Researcher: The target is the PTS EIIB type-3 domain-containing protein from Weissella kandleri, or possibly one domain of it: MADQRVMLVGVPGLSTTLFMEDLKSTAKQQGHFYEISIVSTDQLADALSDVQPEVVLALPMVAYQWDTINQVLDQHDLPGALLDMHEFGNIQQEKLVNLIENLTA

The starting nanobody, numbered sequentially like the target, is: QVQLQESGGGLVQAGGSLRLSCAASGTTYIIPVMGWYRQAPGKEREFVATITRSRSTEYADSVKGRFTISRDNAKNTVYLQMNSLKPEDTAVYYCAVLIRSDYLDEYWGQGTQVTVSS

Modeller: All structures and outcomes here are computer predictions of binding, not measurements.

Researcher: The first variant pairs Gly35Asp in CDR1 with Thr50Val in CDR2. Gly35 grazes target Leu14, while Thr50 rests against target Gly13, Leu14 and Thr17 and hydrogen-bonds to Thr17. What happens?

Modeller: It scores far below the start, with no reliable binding pose. A charge beside the target's greasy Leu14 could be costly, as could losing the threonine hydroxyl, but the effects can't be separated.

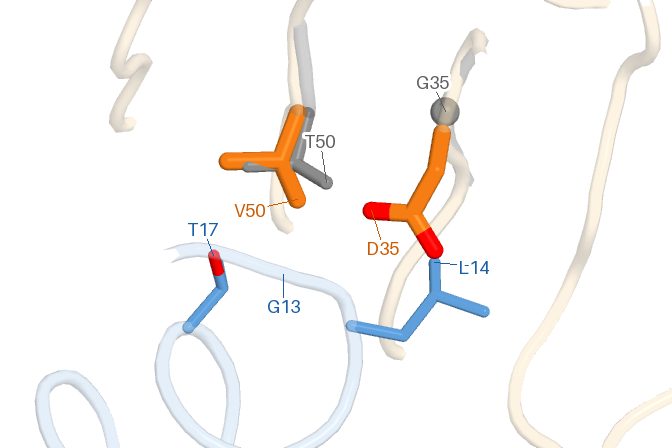
Thr50Val and Gly35Asp are laid onto the earlier pose near target Gly13, Leu14 and Thr17, with old side chains gray, new ones orange and target residues blue. Each close-up shows one of several predicted models, with close polar atoms joined by dashes; the text counts only contacts that most of the models share.

Researcher: What about Tyr29Asp with Tyr103Lys? Tyr29 has no stable target contact, and Tyr103, in CDR3, lies against target Leu18 and Gly89.

Modeller: This pair scores above the start and becomes the best design so far. Neither new residue holds a contact, but the binder's Leu104 now meets target Leu18. Removing the ring may let CDR3 settle differently, though neither swap can take the credit alone.

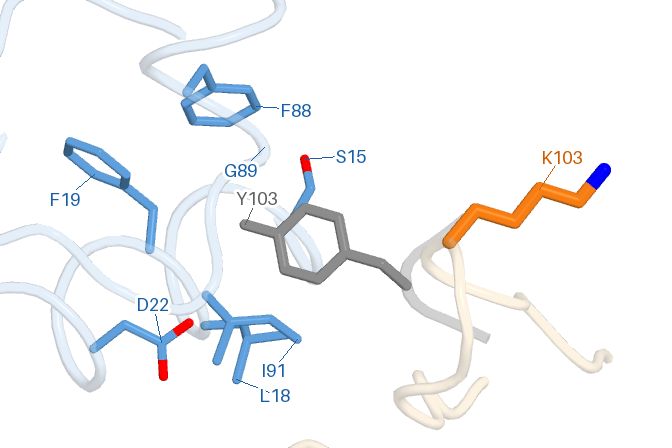
Tyr103Lys is shown with target Leu18, Phe19, Asp22 and Gly89.

Researcher: On that design, how does Glu58Leu fare? This CDR2 glutamate leans on target Met20.

Modeller: The variant scores above the best design so far and replaces it. Leu58 settles against target Pro12 and Ile38. That patch is nonpolar, so it probably suits a hydrocarbon side chain better than a carboxylate, which prefers water.

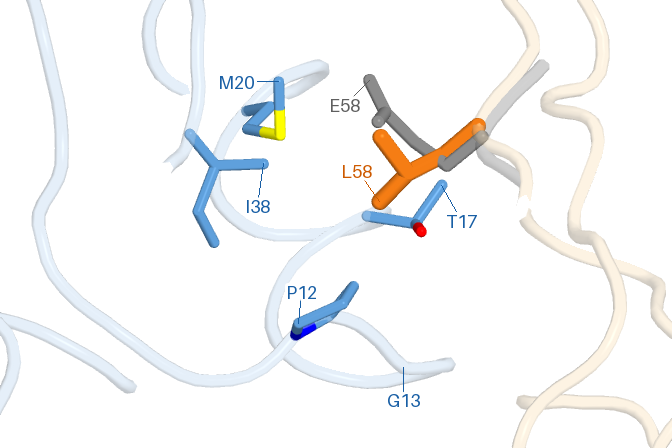
Glu58Leu is shown with target Pro12, Met20 and Ile38.

Researcher: Take Pro32Ala, Leu58Asp and Ser101Arg together. Pro32 brushes target Leu18, Leu58 covers target Pro12 and Ile38, and Ser101 has no lasting contact.

Modeller: Together they score below the best design so far. Ala32 sits against target Leu18, Arg101 finds no partner, and the binder's Arg100 loses target Ile91. Asp58 only skims target Pro12, Thr17 and Ile38. I suspect that lost nonpolar packing, although it isn't isolated here.

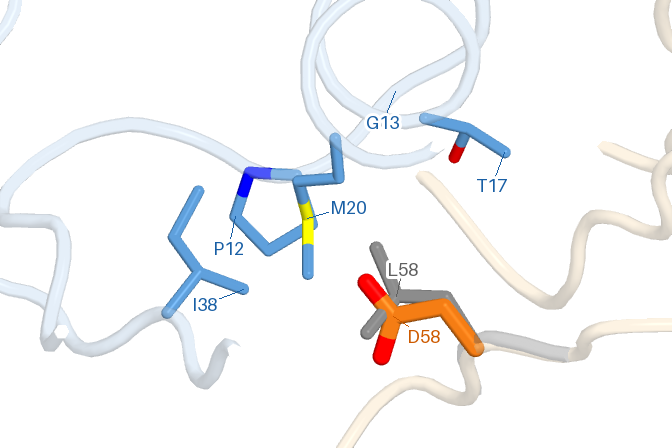
Leu58Asp is shown with target Pro12, Thr17 and Ile38.

Researcher: And Thr52Val? This CDR2 threonine touches target Glu21 and hydrogen-bonds to it.

Modeller: It scores about level with the best design so far and isn't kept. Val52 nestles against target Thr17 and Glu21, while the binder's Leu98 loses target Leu18. Valine has nearly threonine's shape, suggesting that fit matters more here than the hydrogen bond.

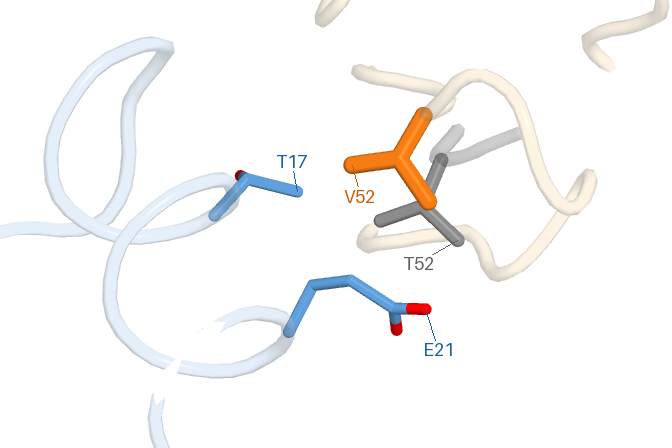
Thr52Val is shown with target Thr17 and Glu21.

Researcher: Suppose Asp29Tyr joins Pro32Ala and Leu58Asp. Asp29 has no regular contact, Pro32 grazes target Leu18, and Leu58 rests on target Pro12 and Ile38.

Modeller: That combination scores below the best design so far. Tyr29 also finds no partner, Ala32 only brushes target Leu18, and Asp58 again makes glancing contact with the nonpolar patch. Position 58 remains my suspect, but both variants with that aspartate also carry Pro32Ala.

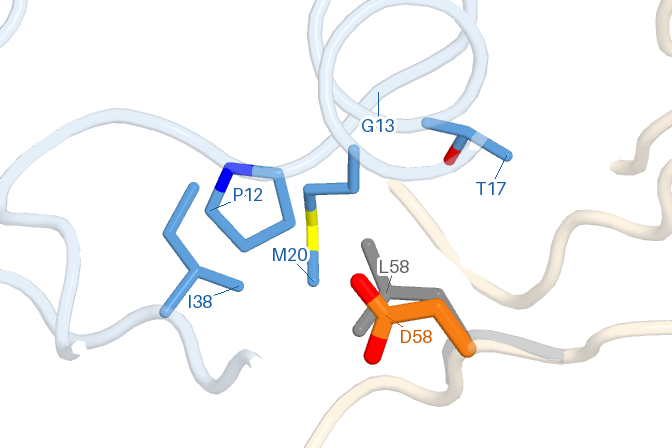
Leu58Asp is shown beside target Pro12, Thr17 and Ile38.

Researcher: What does Ser56Arg do? This CDR2 serine is just within reach of target Glu21 and Lys24.

Modeller: The variant scores far below the best design so far. Arg56 forms a salt bridge with target Glu21 but also comes close to the positive Lys24. In CDR3, the binder's Lys103 gains target Leu18 and Phe19, while its Arg100 loses target Leu18, Ile91 and a salt bridge to Asp22. Repulsion and that rearrangement plausibly outweigh the new ion pair.

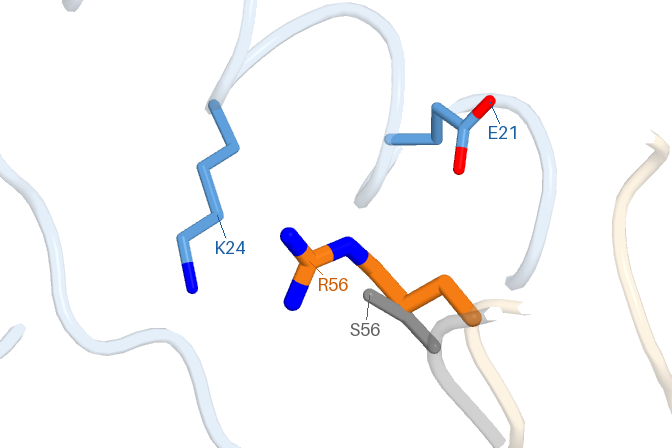
Ser56Arg is shown with target Glu21 and Lys24.

Researcher: How about Thr52Asn with Leu58Ile? Thr52 hydrogen-bonds to target Glu21, and Leu58 lies on target Pro12 and Ile38.

Modeller: They score below the best design so far. Asn52 touches target Glu21 without a hydrogen bond, and Ile58 meets target Pro12, Thr17, Met20 and Ile38. The binder's Arg53 gains a salt bridge to target Glu21, but its Ser54 loses a hydrogen bond there and its Arg100 leaves target Leu18. Either new shape might unsettle CDR2.

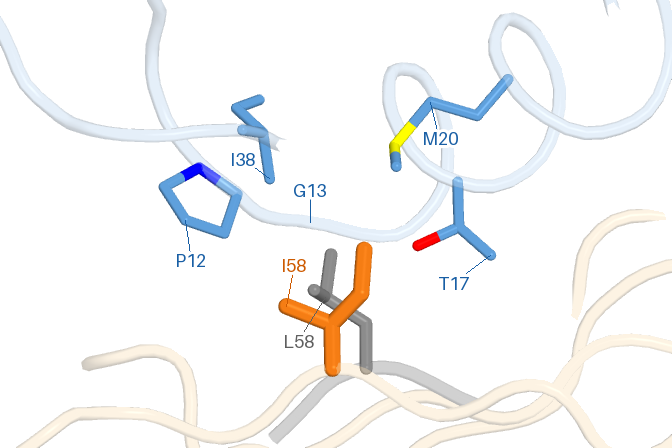
Leu58Ile is shown with target Pro12, Thr17, Met20 and Ile38.

Researcher: And Ser101Arg alone, where the serine makes no consistent contact?

Modeller: It scores roughly even with the best design so far, which stays. Arg101 lies against target Leu18, Phe19 and Asp22, forms a salt bridge with Asp22, and hydrogen-bonds to the target backbone at Phe88 and Asn90. The binder's Pro32 also closes on target Leu18. However, its Arg100 gives up target Leu18 and Asp22, so one arginine seems largely to replace the other.

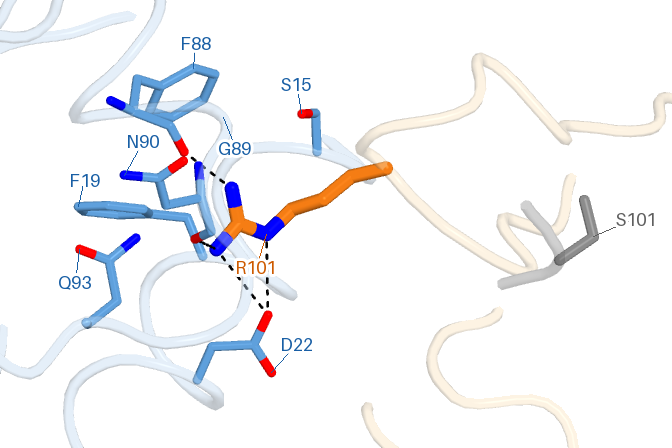
Ser101Arg is shown near target Phe19, Asp22, Phe88 and Asn90, with the old binder laid onto the new pose.

Researcher: Consider Pro32Trp, Gly35Trp and Leu104Ile. Pro32 and Leu104 lightly touch target Leu18, and Gly35 skims target Leu14.

Modeller: This set scores far below the best design so far and yields no trustworthy pose. The tryptophans may be too bulky, especially in place of glycine, but no single swap can be blamed.

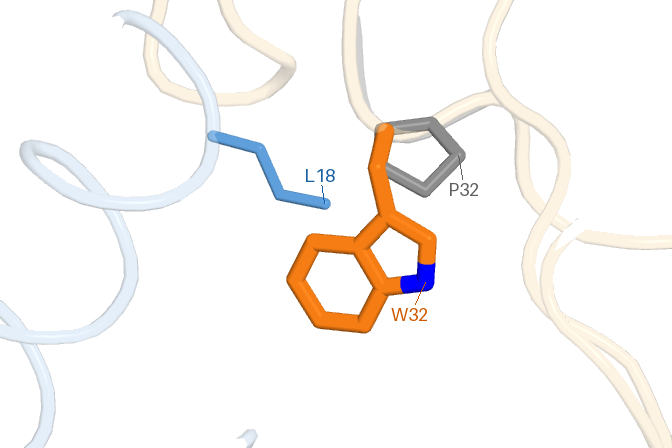
Pro32Trp is laid onto the earlier pose beside target Leu18.

Researcher: What about Pro32Ile by itself, at that light contact with target Leu18?

Modeller: It scores about the same as the best design so far and isn't adopted. Ile32 presses against target Leu18 as the binder's Arg100 loses touch with it, which looks like an even trade.

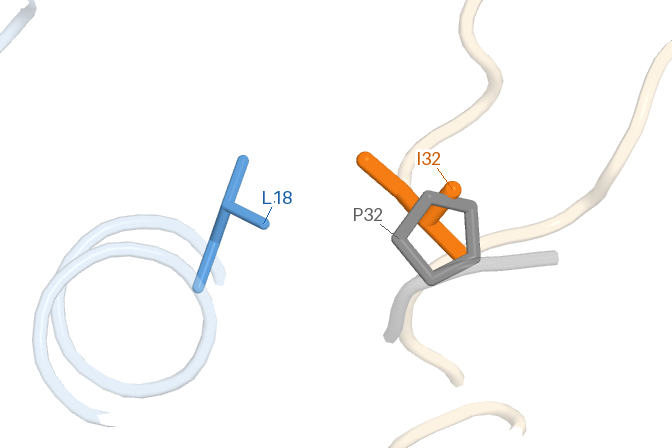
Pro32Ile is shown with target Leu18.

Researcher: Now take Val33Ile, Thr50Leu and Arg100Tyr. Val33 sits against target Leu14, Thr17 and Leu18. Thr50 touches target Leu14 and hydrogen-bonds to Thr17. Arg100 meets target Leu18 and Ile91 and pairs with Asp22.

Modeller: The result scores far below the best design so far, without a dependable pose. The swaps add bulk against the target helix and remove the groups behind the hydrogen bond and salt bridge. Any of that could contribute.

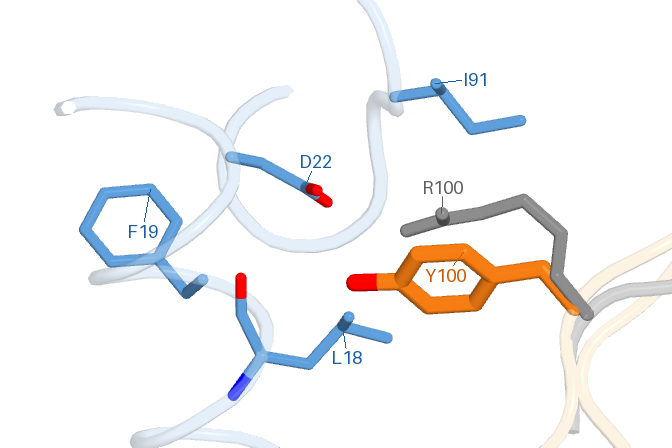
Arg100Tyr is laid onto the earlier pose near target Leu18, Asp22 and Ile91.

Researcher: How do Thr52Lys and Leu58Val fare? The threonine hydrogen-bonds to target Glu21, and the leucine covers target Pro12 and Ile38.

Modeller: They score far below the best design so far, and no convincing pose emerges. Lysine may be too long despite the opposite charge nearby, or valine too short for the nonpolar patch.

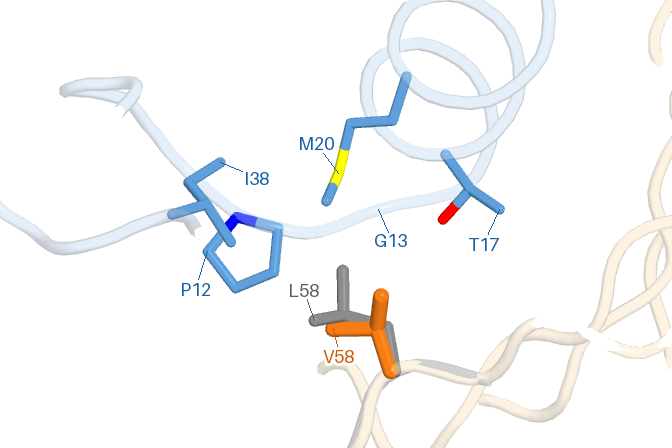
Leu58Val is laid onto the earlier pose near target Pro12 and Ile38.

Researcher: And Thr50Ile alone, replacing the residue that touches target Leu14 and hydrogen-bonds to Thr17?

Modeller: That scores below the best design so far. Ile50 contacts target Gly13, Leu14 and Thr17 but cannot make the hydrogen bond. The binder's Val33 loses target Thr17, and its Phe47 loses target Gly13. A small side chain with a hydroxyl seems preferred, which fits the variants carrying valine or leucine here too.

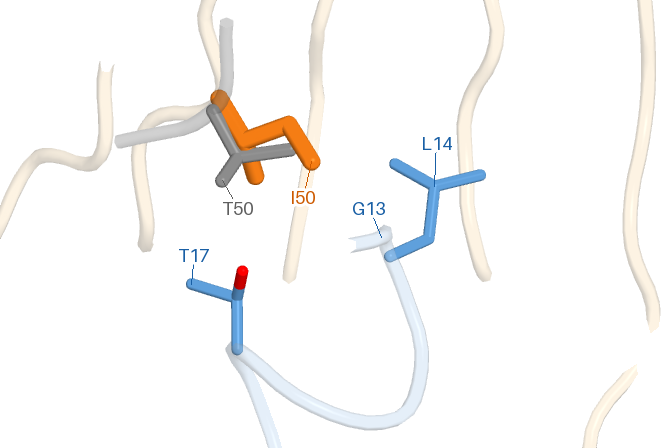
Thr50Ile is shown with target Gly13, Leu14 and Thr17.

Researcher: What if Thr52Tyr changes the threonine bonded to target Glu21?

Modeller: It scores far below the best design so far, and the pose moves. Tyr52 lands on target Leu18. The binder's Tyr37 gains hydrogen bonds to target Thr17 and the Gly13 backbone, but its Phe47 leaves target Pro12 and Gly13, and its Val33 leaves target Thr17. The ring is probably too large for the original arrangement.

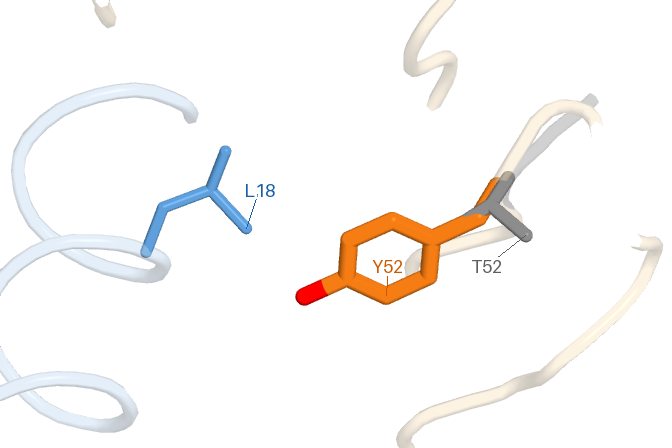
Thr52Tyr is shown near target Leu18, with the old binder laid onto the new pose.

Researcher: Take Ile30Asp, Thr52Val and Arg55Gly together. Ile30 and Arg55 have no persistent contact, and Thr52 hydrogen-bonds to target Glu21.

Modeller: This variant scores above the best design so far and takes its place. Val52 rests against target Glu21, while Asp30 and Gly55 have no steady partners. The binder's Pro32 gains target Leu18, and its Arg100 loses target Leu18 and Ile91. These contacts don't explain the gain. Thr52Val alone is neutral, so the other swaps or the combination presumably matter.

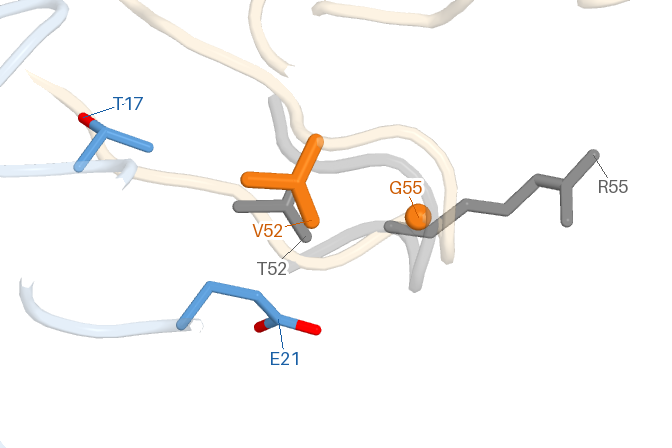
Thr52Val and Arg55Gly are shown with target Thr17 and Glu21.

Researcher: On that design, what does Leu58Asp do alone? Leu58 now touches target Pro12, Met20 and Ile38.

Modeller: The swap scores far below the best design so far. Asp58 retains just a faint contact with target Ile38. A short, charged side chain likely leaves the nonpolar patch uncovered, consistent with the earlier variants containing it.

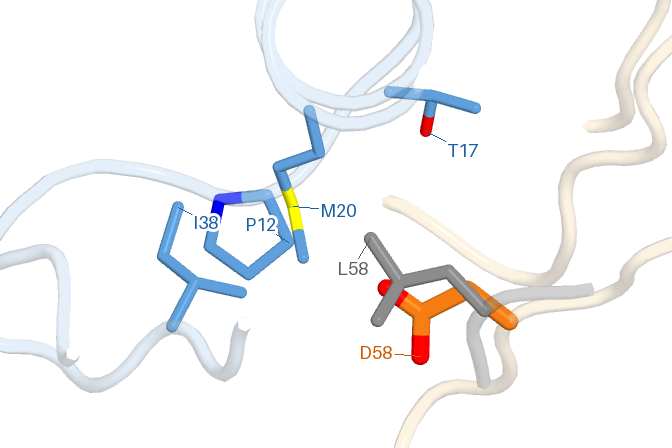
Leu58Asp is shown with target Pro12, Met20 and Ile38.

Researcher: Which design is best overall?

Modeller: The one carrying Tyr29Asp, Ile30Asp, Thr52Val, Arg55Gly, Glu58Leu and Tyr103Lys. It scores far above the start, with a confidently predicted interface: QVQLQESGGGLVQAGGSLRLSCAASGTTDDIPVMGWYRQAPGKEREFVATIVRSGSTLYADSVKGRFTISRDNAKNTVYLQMNSLKPEDTAVYYCAVLIRSDKLDEYWGQGTQVTVSS

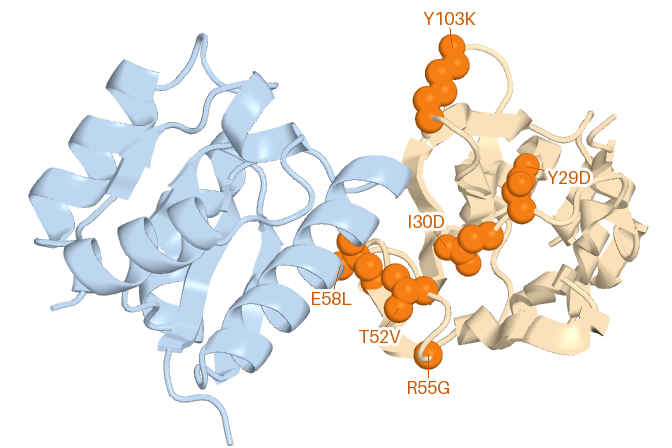
The whole final complex shows the target in pale blue, the binder in pale orange and side chains that differ from the start as orange spheres.

Researcher: What does this target want from a binder?

Modeller: The predictions favor nonpolar cover for its helical Leu14 and Leu18, supplied chiefly by the binder's Pro32, Val33, Leu98 and Leu104. The binder's Glu106 also touches target Leu14, its framework Tyr37 hydrogen-bonds to that residue's backbone, and its Phe47 covers target Pro12 and Gly13.

In CDR2, they favor leucine at 58 against target Pro12, Met20 and Ile38, and threonine at 50 bonded to target Thr17. Beside target Glu21, they favor compact threonine or valine at 52, with Ser54 providing a hydrogen bond.

They disfavor an acid at binder position 58, a large ring at 52, and arginine at 56 near target Lys24. Keeping Gly35 looks prudent, though it never changes alone. New salt bridges bring no predicted gain where they come at the expense of existing contacts.